# Designing a minibinder for a Halopiger DUF7344 protein

The target is a DUF7344 domain-containing protein from Halopiger, and the sequence used may be just one domain of it.

Target sequence: MSRSTHHDLLFEALADGHRRRLCAYLADRDGTVEFADACATLCERSQCSRRTLEIELHHVHLPLLADADIIDYTQGADRIEPAENLPVAETILETTAEATCT

Starting binder, 80 residues: SNISPDILEKIAKKVLEKLDSKNNKEVARFLIYGLKNFKESGEVDEEKLSIIYQPIEELAKKIVEKTGDFEPLRELEALA

Computed backbone of the complex, before any changes:
Amino acid sequence: MSRSTHHDLLFEALADGHRRRLCAYLADRDGTVEFADACATLCERSQCSRRTLEIELHHVHLPLLADADIIDYTQGADRIEPAENLPVAETILETTAEATCT
Amino acid sequence: SNISPDILEKIAKKVLEKLDSKNNKEVARFLIYGLKNFKESGEVDEEKLSIIYQPIEELAKKIVEKTGDFEPLRELEALA
């Protein structure tokens, strides 16, 4: 069982503030969200440029969330869908200070 | 910002309070992985590690009680 190469993908996905906020955004909604709307919301909470955030979402954040089965996302699609592990992420996030800190 | 030792402790205690058996294994694995990282880093003192360990152990024992799944408890004990 040295397959501890099975990193906990959920832990890695939730280690970044943008990814935690995206999960909270999705959990507050009832399904598929528009990429543009999610990006606008995250951009309001950070001081990075809209363009930089879009690049990071497409190349880093959404792939990591998808690998952890939190979202379904196809490159080039305008929408982000909840996946099987979003409820697990929601459970974890309910106990953090993310909602309180921001 | 990253998940801190204090946040990991809070998550463990809150999950134990609510005892939602549906996702407890996945949350336990999350917590055990976090504890392992802190222990291996050498940057968190043993007293804090022990404080974090306690609620995770309780969660793992509850998973055994409710489901018969020993894997989280076995993984946690391997860190000791």
């Amino acid at each position: 069982m040295s397959r501890s190469t099975h990193h906990d993908l959920l832990f890695e996905a939730l280690a970044d503030g943008h990814r935690r906020r995206l999960c909270a955004y999705l959990a507050d909604r009832d399904g598929t969200v528009e990429f543009a709307d999610a990006c606008a919301t995250l951009c309001e909470r950070s001081q990075c440029s809209r363009r930089t955030l879009e690049i990071e979402l497409h190349h880093v954040h959404l792939p990591l969330l998808a690998d952890a089965d939190i979202i379904d996302y196809t490159q080039g699609a305008d929408r982000i869908e909840p996946a099987e592990n979003l409820p697990v992420a929601e459970t974890i996030l309910e106990t953090t200070a993310e909602a309180t800190c921001t | 910002s990253n998940i801190s030792p204090d946040i990991l402790e809070k998550i463990a205690k809150k999950v134990l309070e609510k005892l939602d058996s549906k996702n407890n294994k996945e949350v336990a694995r999350f917590l055990i992985y976090g504890l392992k990282n802190f222990k291996e880093s050498g940057e968190v003192d043993e007293e804090k590690l022990s404080i974090i360990y306690q609620p995770i152990e309780e969660l793992a024992k509850k998973i055994v009680e409710k489901t018969g799944d020993f894997e989280p408890l076995r993984e946690l004990e391997a860190l000791a």

The site is mostly helical, joining an early stretch of the target (His7 to Arg20) with a later one (around Val88 to Thr95). The binder meets it with its N-terminal loop, its first two helices and the loop between them. All structures and effects on binding here are computed predictions, not measurements.

Substitutions are always in the binder, and each variant is built from and compared with the best design so far.

## The N-terminus and helix 1

What happens with S1N and I11R?

Predicted affinity falls steeply. Binder Ser1 had hydrogen-bonded through backbone to target Arg20, and Ile11 lay against target Thr95. The variant cannot be placed reliably. A charged arginine may suit the snug position 11 poorly, though S1N could also contribute.

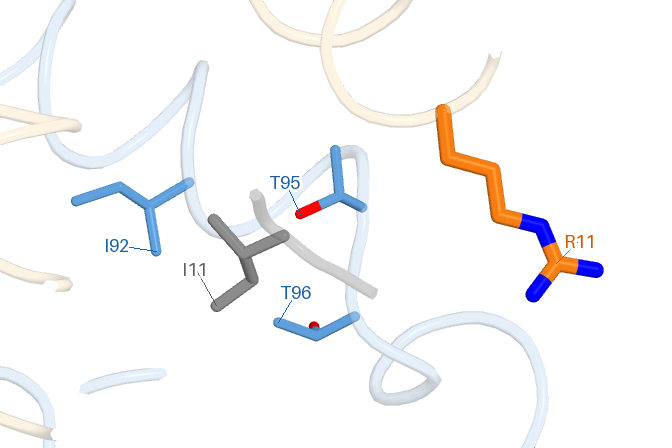
I11R overlaid on the earlier pose near target Ile92, Thr95 and Thr96, with the old side chain gray, the new one orange and target residues blue, as in all close-ups. Throughout, dashed lines are the polar contacts of just the one model drawn; a bond that most other predictions lack is treated as absent in the text.

How do I7L and K10S fare?

Predicted affinity rises, and this becomes the best design so far. Binder Leu7 rests against target Thr96, which isoleucine only grazed, while position 10 stays marginal to target Thr95. Leucine's different branching may fit better, but the pair is not separated.

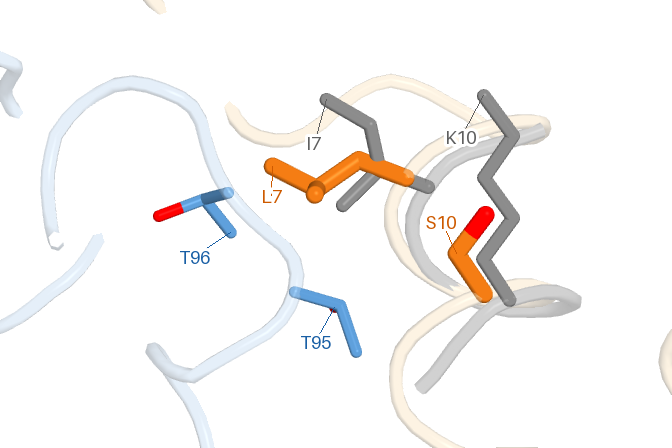
I7L and K10S beside target Thr95 and Thr96.

## Helix 2 and its neighbors

What follows from L7M, N23Q, R29Q and Y33L?

The set is predicted to be damaging. Binder Met7 trades target Thr96 for Arg20, Gln23 adds target Pro87, and Gln29 hydrogen-bonds to target His7. Leu33 keeps the tyrosine's neighbors but, lacking a hydroxyl, loses its hydrogen bonds to target His7 and Glu12. The gains apparently do not cover the losses.

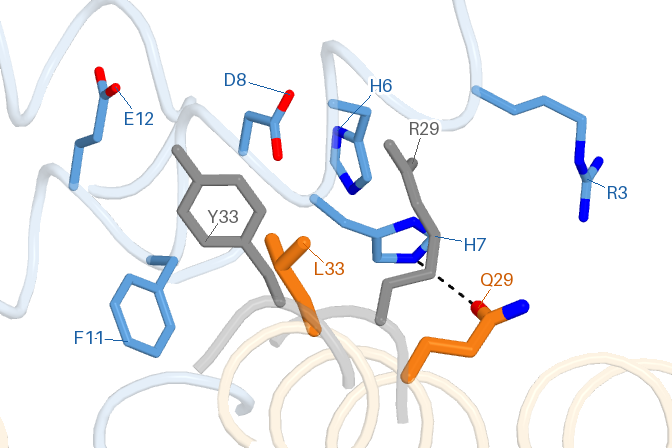
Y33L and R29Q near target His7, Asp8, Phe11 and Glu12.

What about S1T, K14M, Y33W and G34A?

Predicted affinity drops sharply, and no dependable complex emerges. Binder Lys14 had leaned on target Thr95, while Tyr33 and Gly34 sat by target Phe11. Enlarging both could crowd that ring, although any of the substitutions may be responsible.

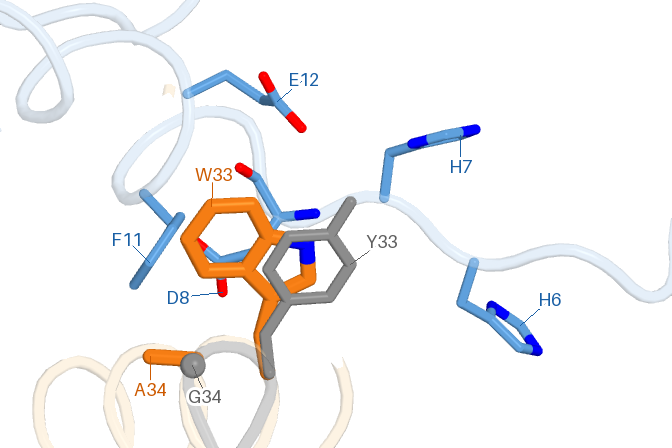
Y33W and G34A overlaid on the earlier pose near target His7, Phe11 and Glu12.

What do F30L and Y33T do?

They are predicted to be very damaging, leaving the binder's position uncertain. Its Phe30 had bridged target Leu10, Phe11, Leu14 and Ile92. Leucine probably fills that hydrophobic patch less fully, and threonine lacks the reach of Tyr33.

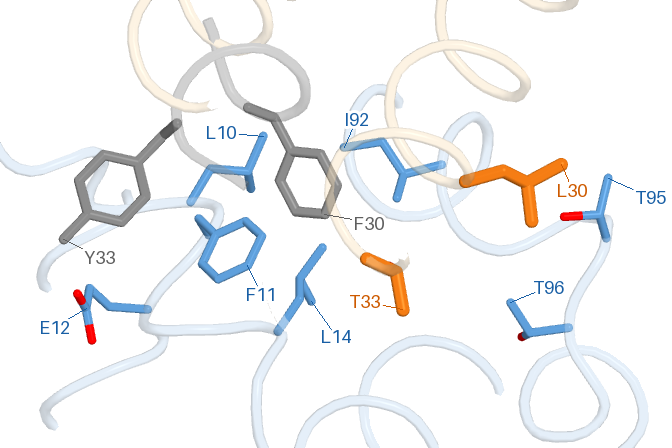
F30L and Y33T overlaid on the earlier pose near target Leu10, Phe11, Leu14 and Ile92.

Where do I3M, S10K, N37Y and K39I lead?

Predicted affinity stays about level, so they are not kept. Binder Met3 gives up target Leu14 but forms a backbone-to-backbone hydrogen bond with target Ala15, and Tyr37 settles against target Phe11. Binder Lys10 remains peripheral, Ile39 makes no lasting contact, and Tyr33 loses its bond to target Glu12. Gains and losses may cancel.

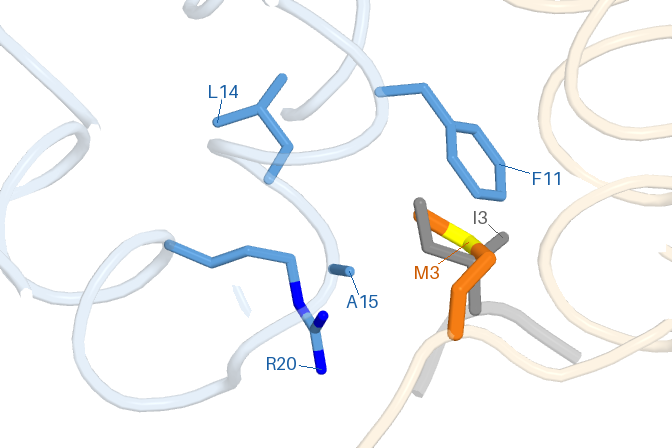
I3M near target Phe11, Leu14 and Ala15.

How does the pair S10A and Y33L perform?

Predicted affinity falls a long way. Binder Ala10 skims target Thr95 as serine did. Leu33 stays against target Asp8 and Phe11 but loses His7 and both hydrogen bonds. The visible change is at position 33, where a purely hydrocarbon side chain may suit the polar surroundings poorly.

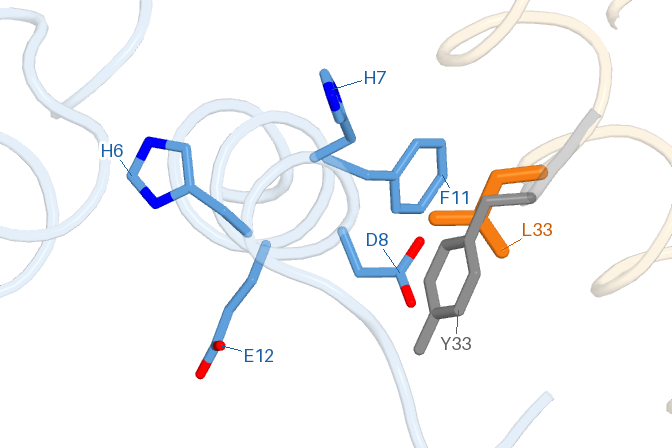
Y33L near target His7, Asp8, Phe11 and Glu12.

And S10Y with R29Q?

These are predicted to be strongly damaging. Binder Tyr10 now lies against target Thr95 and Gln29 against target His7, with further contacts appearing elsewhere. A salt bridge from binder Lys18 to target Glu94 disappears, but the contacts do not clearly explain so large a decline.

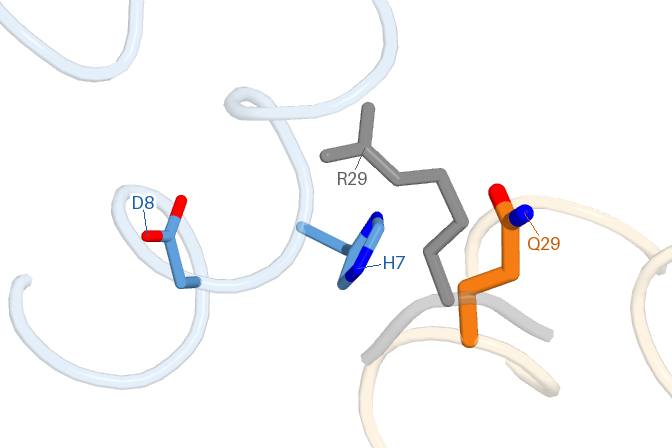
R29Q beside target His7 and Asp8.

What results from N23E and F30R?

A large fall in predicted affinity follows, with no trustworthy placement. Binder Asn23 had touched target Val88, and Phe30 had covered the hydrophobic patch. Both sites receive a charge, which is likely to be costly against nonpolar side chains.

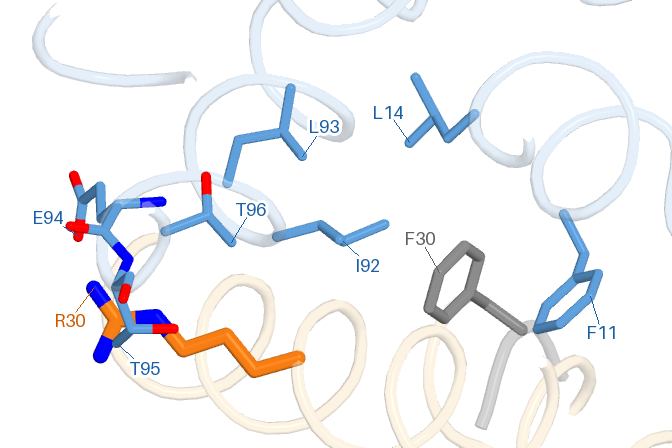
F30R overlaid on the earlier pose near target Phe11, Leu14 and Ile92.

What is the effect of N2V and R29V?

Predicted affinity falls. Binder Val2 only brushes target Ala15 and Arg20, as asparagine did. Val29 gains target His7, but binder Tyr33 no longer rests on that histidine or bonds to target Glu12. One contact may have come at the expense of its neighbor.

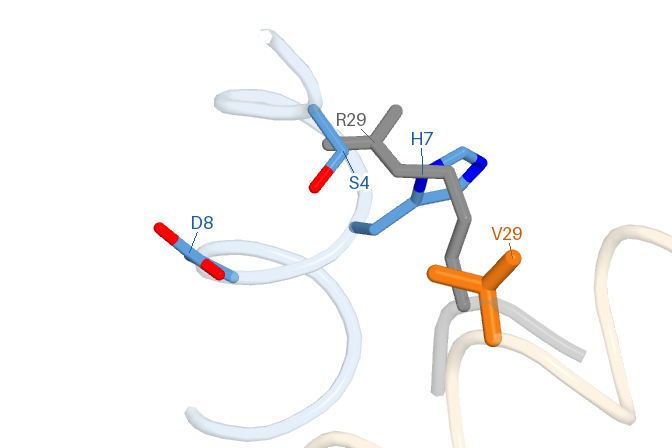
R29V near target Ser4, His7 and Asp8.

## The hydrophobic patch and its rim

How do I3K, I11V, V27A and F30P turn out?

The combination is predicted to be severely damaging and gives no reliable docking. Binder Ile3 had covered target Phe11, Leu14 and Ala15, while Ile11, Val27 and Phe30 converged on target Ile92. All lose nonpolar bulk or gain charge, and proline probably also disrupts helix 2.

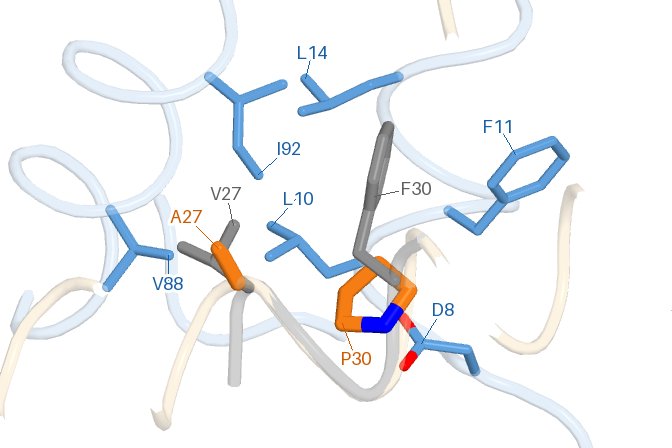
F30P and V27A overlaid on the earlier pose near target Phe11, Leu14, Val88 and Ile92.

What comes of N2Q, I3T, R29L and Y33F?

Predicted affinity drops greatly, and the binding arrangement is unresolved. Threonine offers less hydrophobic surface than binder Ile3 gave target Phe11 and Leu14, and phenylalanine lacks the hydroxyl of Tyr33. Positions 2 and 29 had only marginal contacts, but blame cannot be assigned.

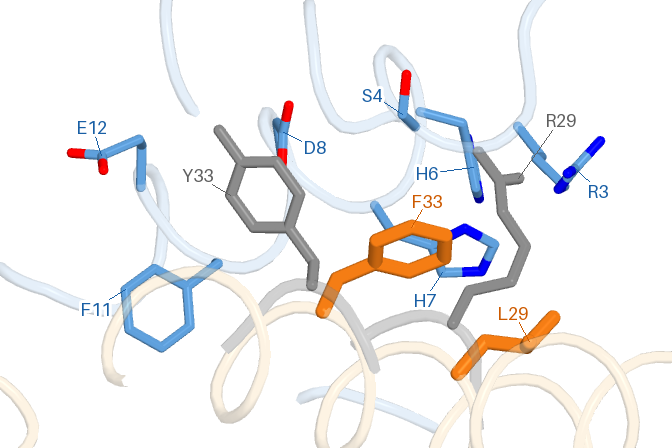
Y33F and R29L near target His7, Asp8, Phe11 and Glu12.

What happens with N2Y, I3M, R29W and N37S?

Predicted affinity rises greatly, giving a new best design so far. Binder Tyr2 lies on target Ala15, Met3 again makes its backbone bond there, Trp29 meets target His7, and Ser37 sits against target Phe11. Binder Ser1 gains hydrogen bonds to the backbone of target Gly17 and Thr102. Some contacts go, including binder Leu7 with target Thr96; it now meets Glu98 and Ala99.

Broad aromatic rings and an anchored N-terminus plausibly explain the gain. I3M appeared earlier in a neutral variant, so it probably does not act alone.

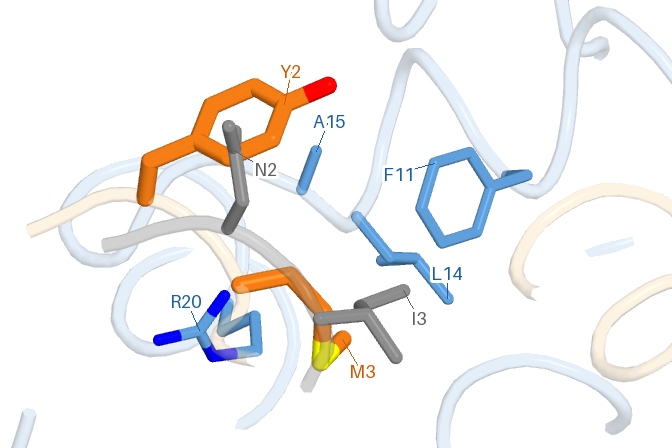
I3M and N2Y near target Phe11, Leu14, Ala15 and Arg20.

What about Y2K, L7D, I11V and V27T?

They are predicted to be damaging. The binder repositions, its Lys2 only skirts target Ala15, and its Ser1 releases target Thr102. Asp7 loses target Glu98 and Ala99, perhaps through charge repulsion. Binder Val11 and Thr27 both leave target Ile92, for Thr96 and Ala99 and for a hydrogen bond to Thr95, respectively.

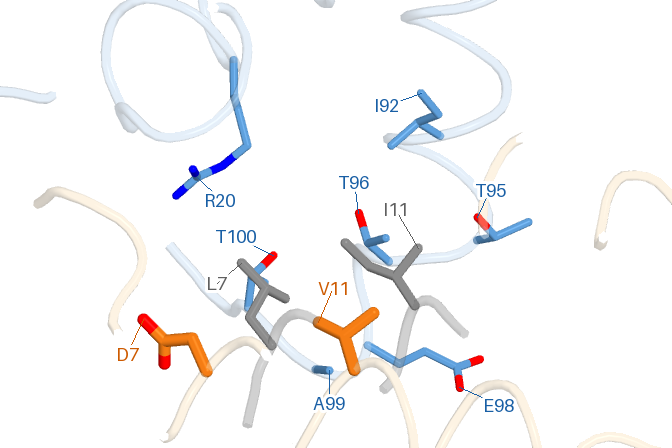
I11V and L7D near target Ile92, Thr96, Glu98 and Ala99.

How do S10K and Y33N fare?

The pair is predicted to be advantageous and is carried forward. Binder Lys10 reaches target Thr96 and forms a salt bridge with target Glu98. Asn33 only grazes target His7, Asp8 and Phe11, but the tyrosine had already lost its hydrogen bonds in this background.

The salt bridge is a plausible source of the gain. Lys10 did not form it in earlier designs, which suggests its value depends on the surrounding substitutions.

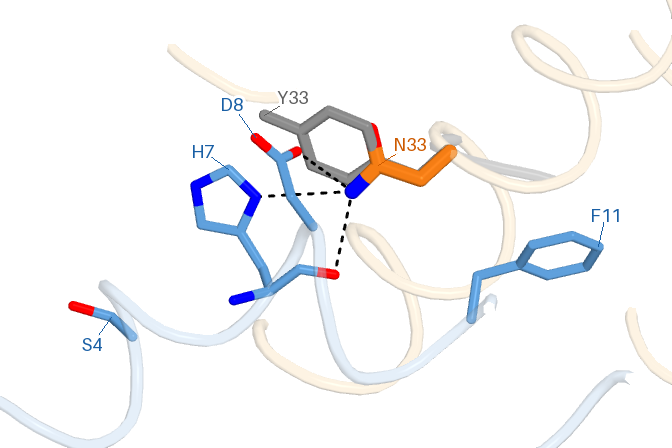
Y33N near target Ser4, His7, Asp8 and Phe11.

## The loops and adjoining helices

What do Y2N and N24L do?

Predicted affinity falls sharply. Binder Asn2 keeps little of the tyrosine's contact with target Ala15, and Ser1 loses its bonds to target Thr102. Position 24 has no persistent target contact either way, so the ring at position 2 may help hold the N-terminus in place.

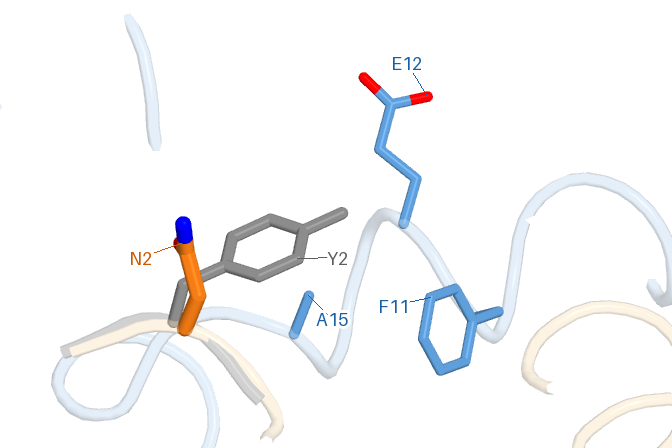
Y2N near target Phe11, Glu12 and Ala15.

What follows from D20T and G34I?

They are predicted to be highly damaging. Binder Thr20 comes just within reach of target Glu84, and Ile34, like glycine, scarcely meets target Phe11. Yet the binder moves: helix 1 gains contacts with target Thr95 and Glu98, while Ser1 loses target Gly17 and Thr102. Added bulk at position 34 or an altered loop might cause the shift.

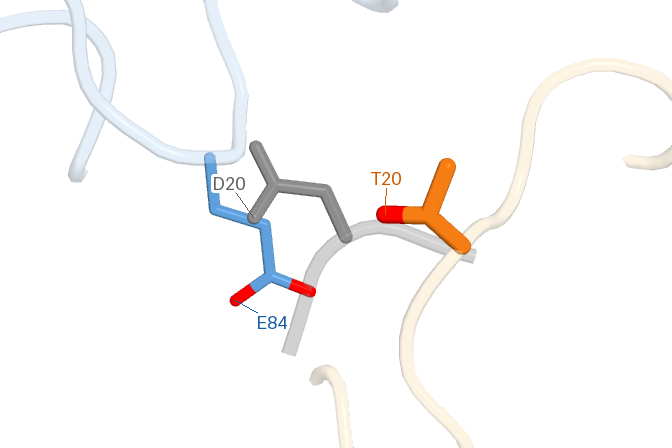
D20T near target Glu84, with the old binder overlaid on the new pose.

How do L7F and F30L perform?

Predicted affinity plunges, and the complex cannot be modelled with confidence. A ring may be too bulky where binder Leu7 met target Glu98 and Ala99. Leucine also replaces Phe30 on the hydrophobic patch, now with a different partner substitution, which strengthens the suspicion that the ring is needed there.

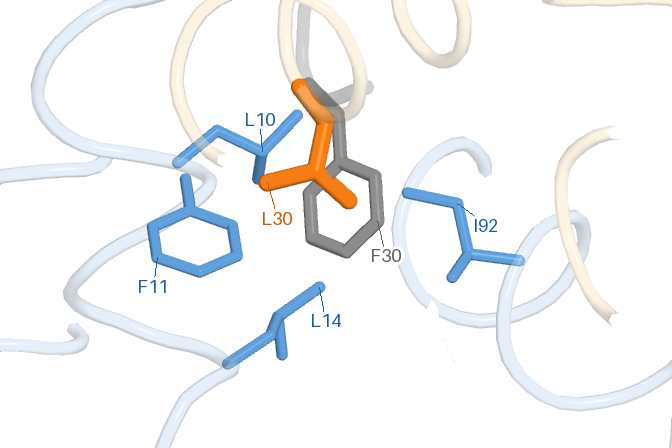
F30L overlaid on the earlier pose near target Leu10, Phe11, Leu14 and Ile92.

Where do Y2L, M3F, D20R and N23Y lead?

They bring a large loss of predicted affinity, and the binder sits differently. Its Leu2 only brushes target Ala15, while Phe3 keeps target Phe11 but loses Ala15 and the backbone bond. Binder Tyr23 leaves target Val88, Arg20 finds no stable partner, and Ser1 detaches from target Gly17 and Thr102. The N-terminal loop seems sensitive to side-chain shape.

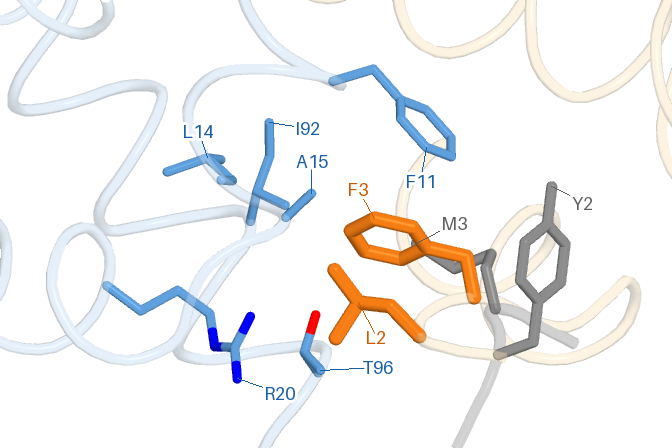
M3F and Y2L near target Phe11, Leu14 and Ala15, with the old binder overlaid on the new pose.

## What this target wants from a binder

The best design overall is the S10K and Y33N variant. It differs from the start by N2Y, I3M, I7L, R29W, Y33N and N37S, with Lys10 restored. Its predicted affinity is far higher, and its interface is modelled confidently.

Final sequence: SYMSPDLLEKIAKKVLEKLDSKNNKEVAWFLINGLKSFKESGEVDEEKLSIIYQPIEELAKKIVEKTGDFEPLRELEALA

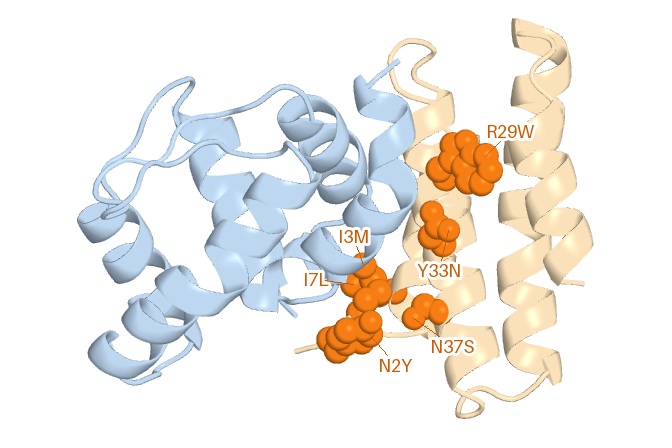
The final complex, with the target pale blue, the binder pale orange and side chains that differ from the start as orange spheres.

The predictions favor a hydrophobic center, with binder Phe30 spanning target Leu10, Phe11, Leu14 and Ile92, supported by binder Ile11 and Val27. They also favor an anchored N-terminus: aromatic Tyr2 and flexible Met3 against target Ala15, and Ser1 bonded to the backbone of target Gly17 and Thr102.

At the rim, the favored design sets Trp29 against target His7, small Ser37 against target Phe11 and Asn23 by target Val88. Nonpolar Leu7 and positively charged Lys10 both meet target Glu98. Position 33 can be small and polar in this setting.

The predictions argue against replacing Phe30, putting charges on the hydrophobic patch, removing the ring at position 2 or enlarging Gly34. Because substitutions always came in groups, each of these preferences remains an inference.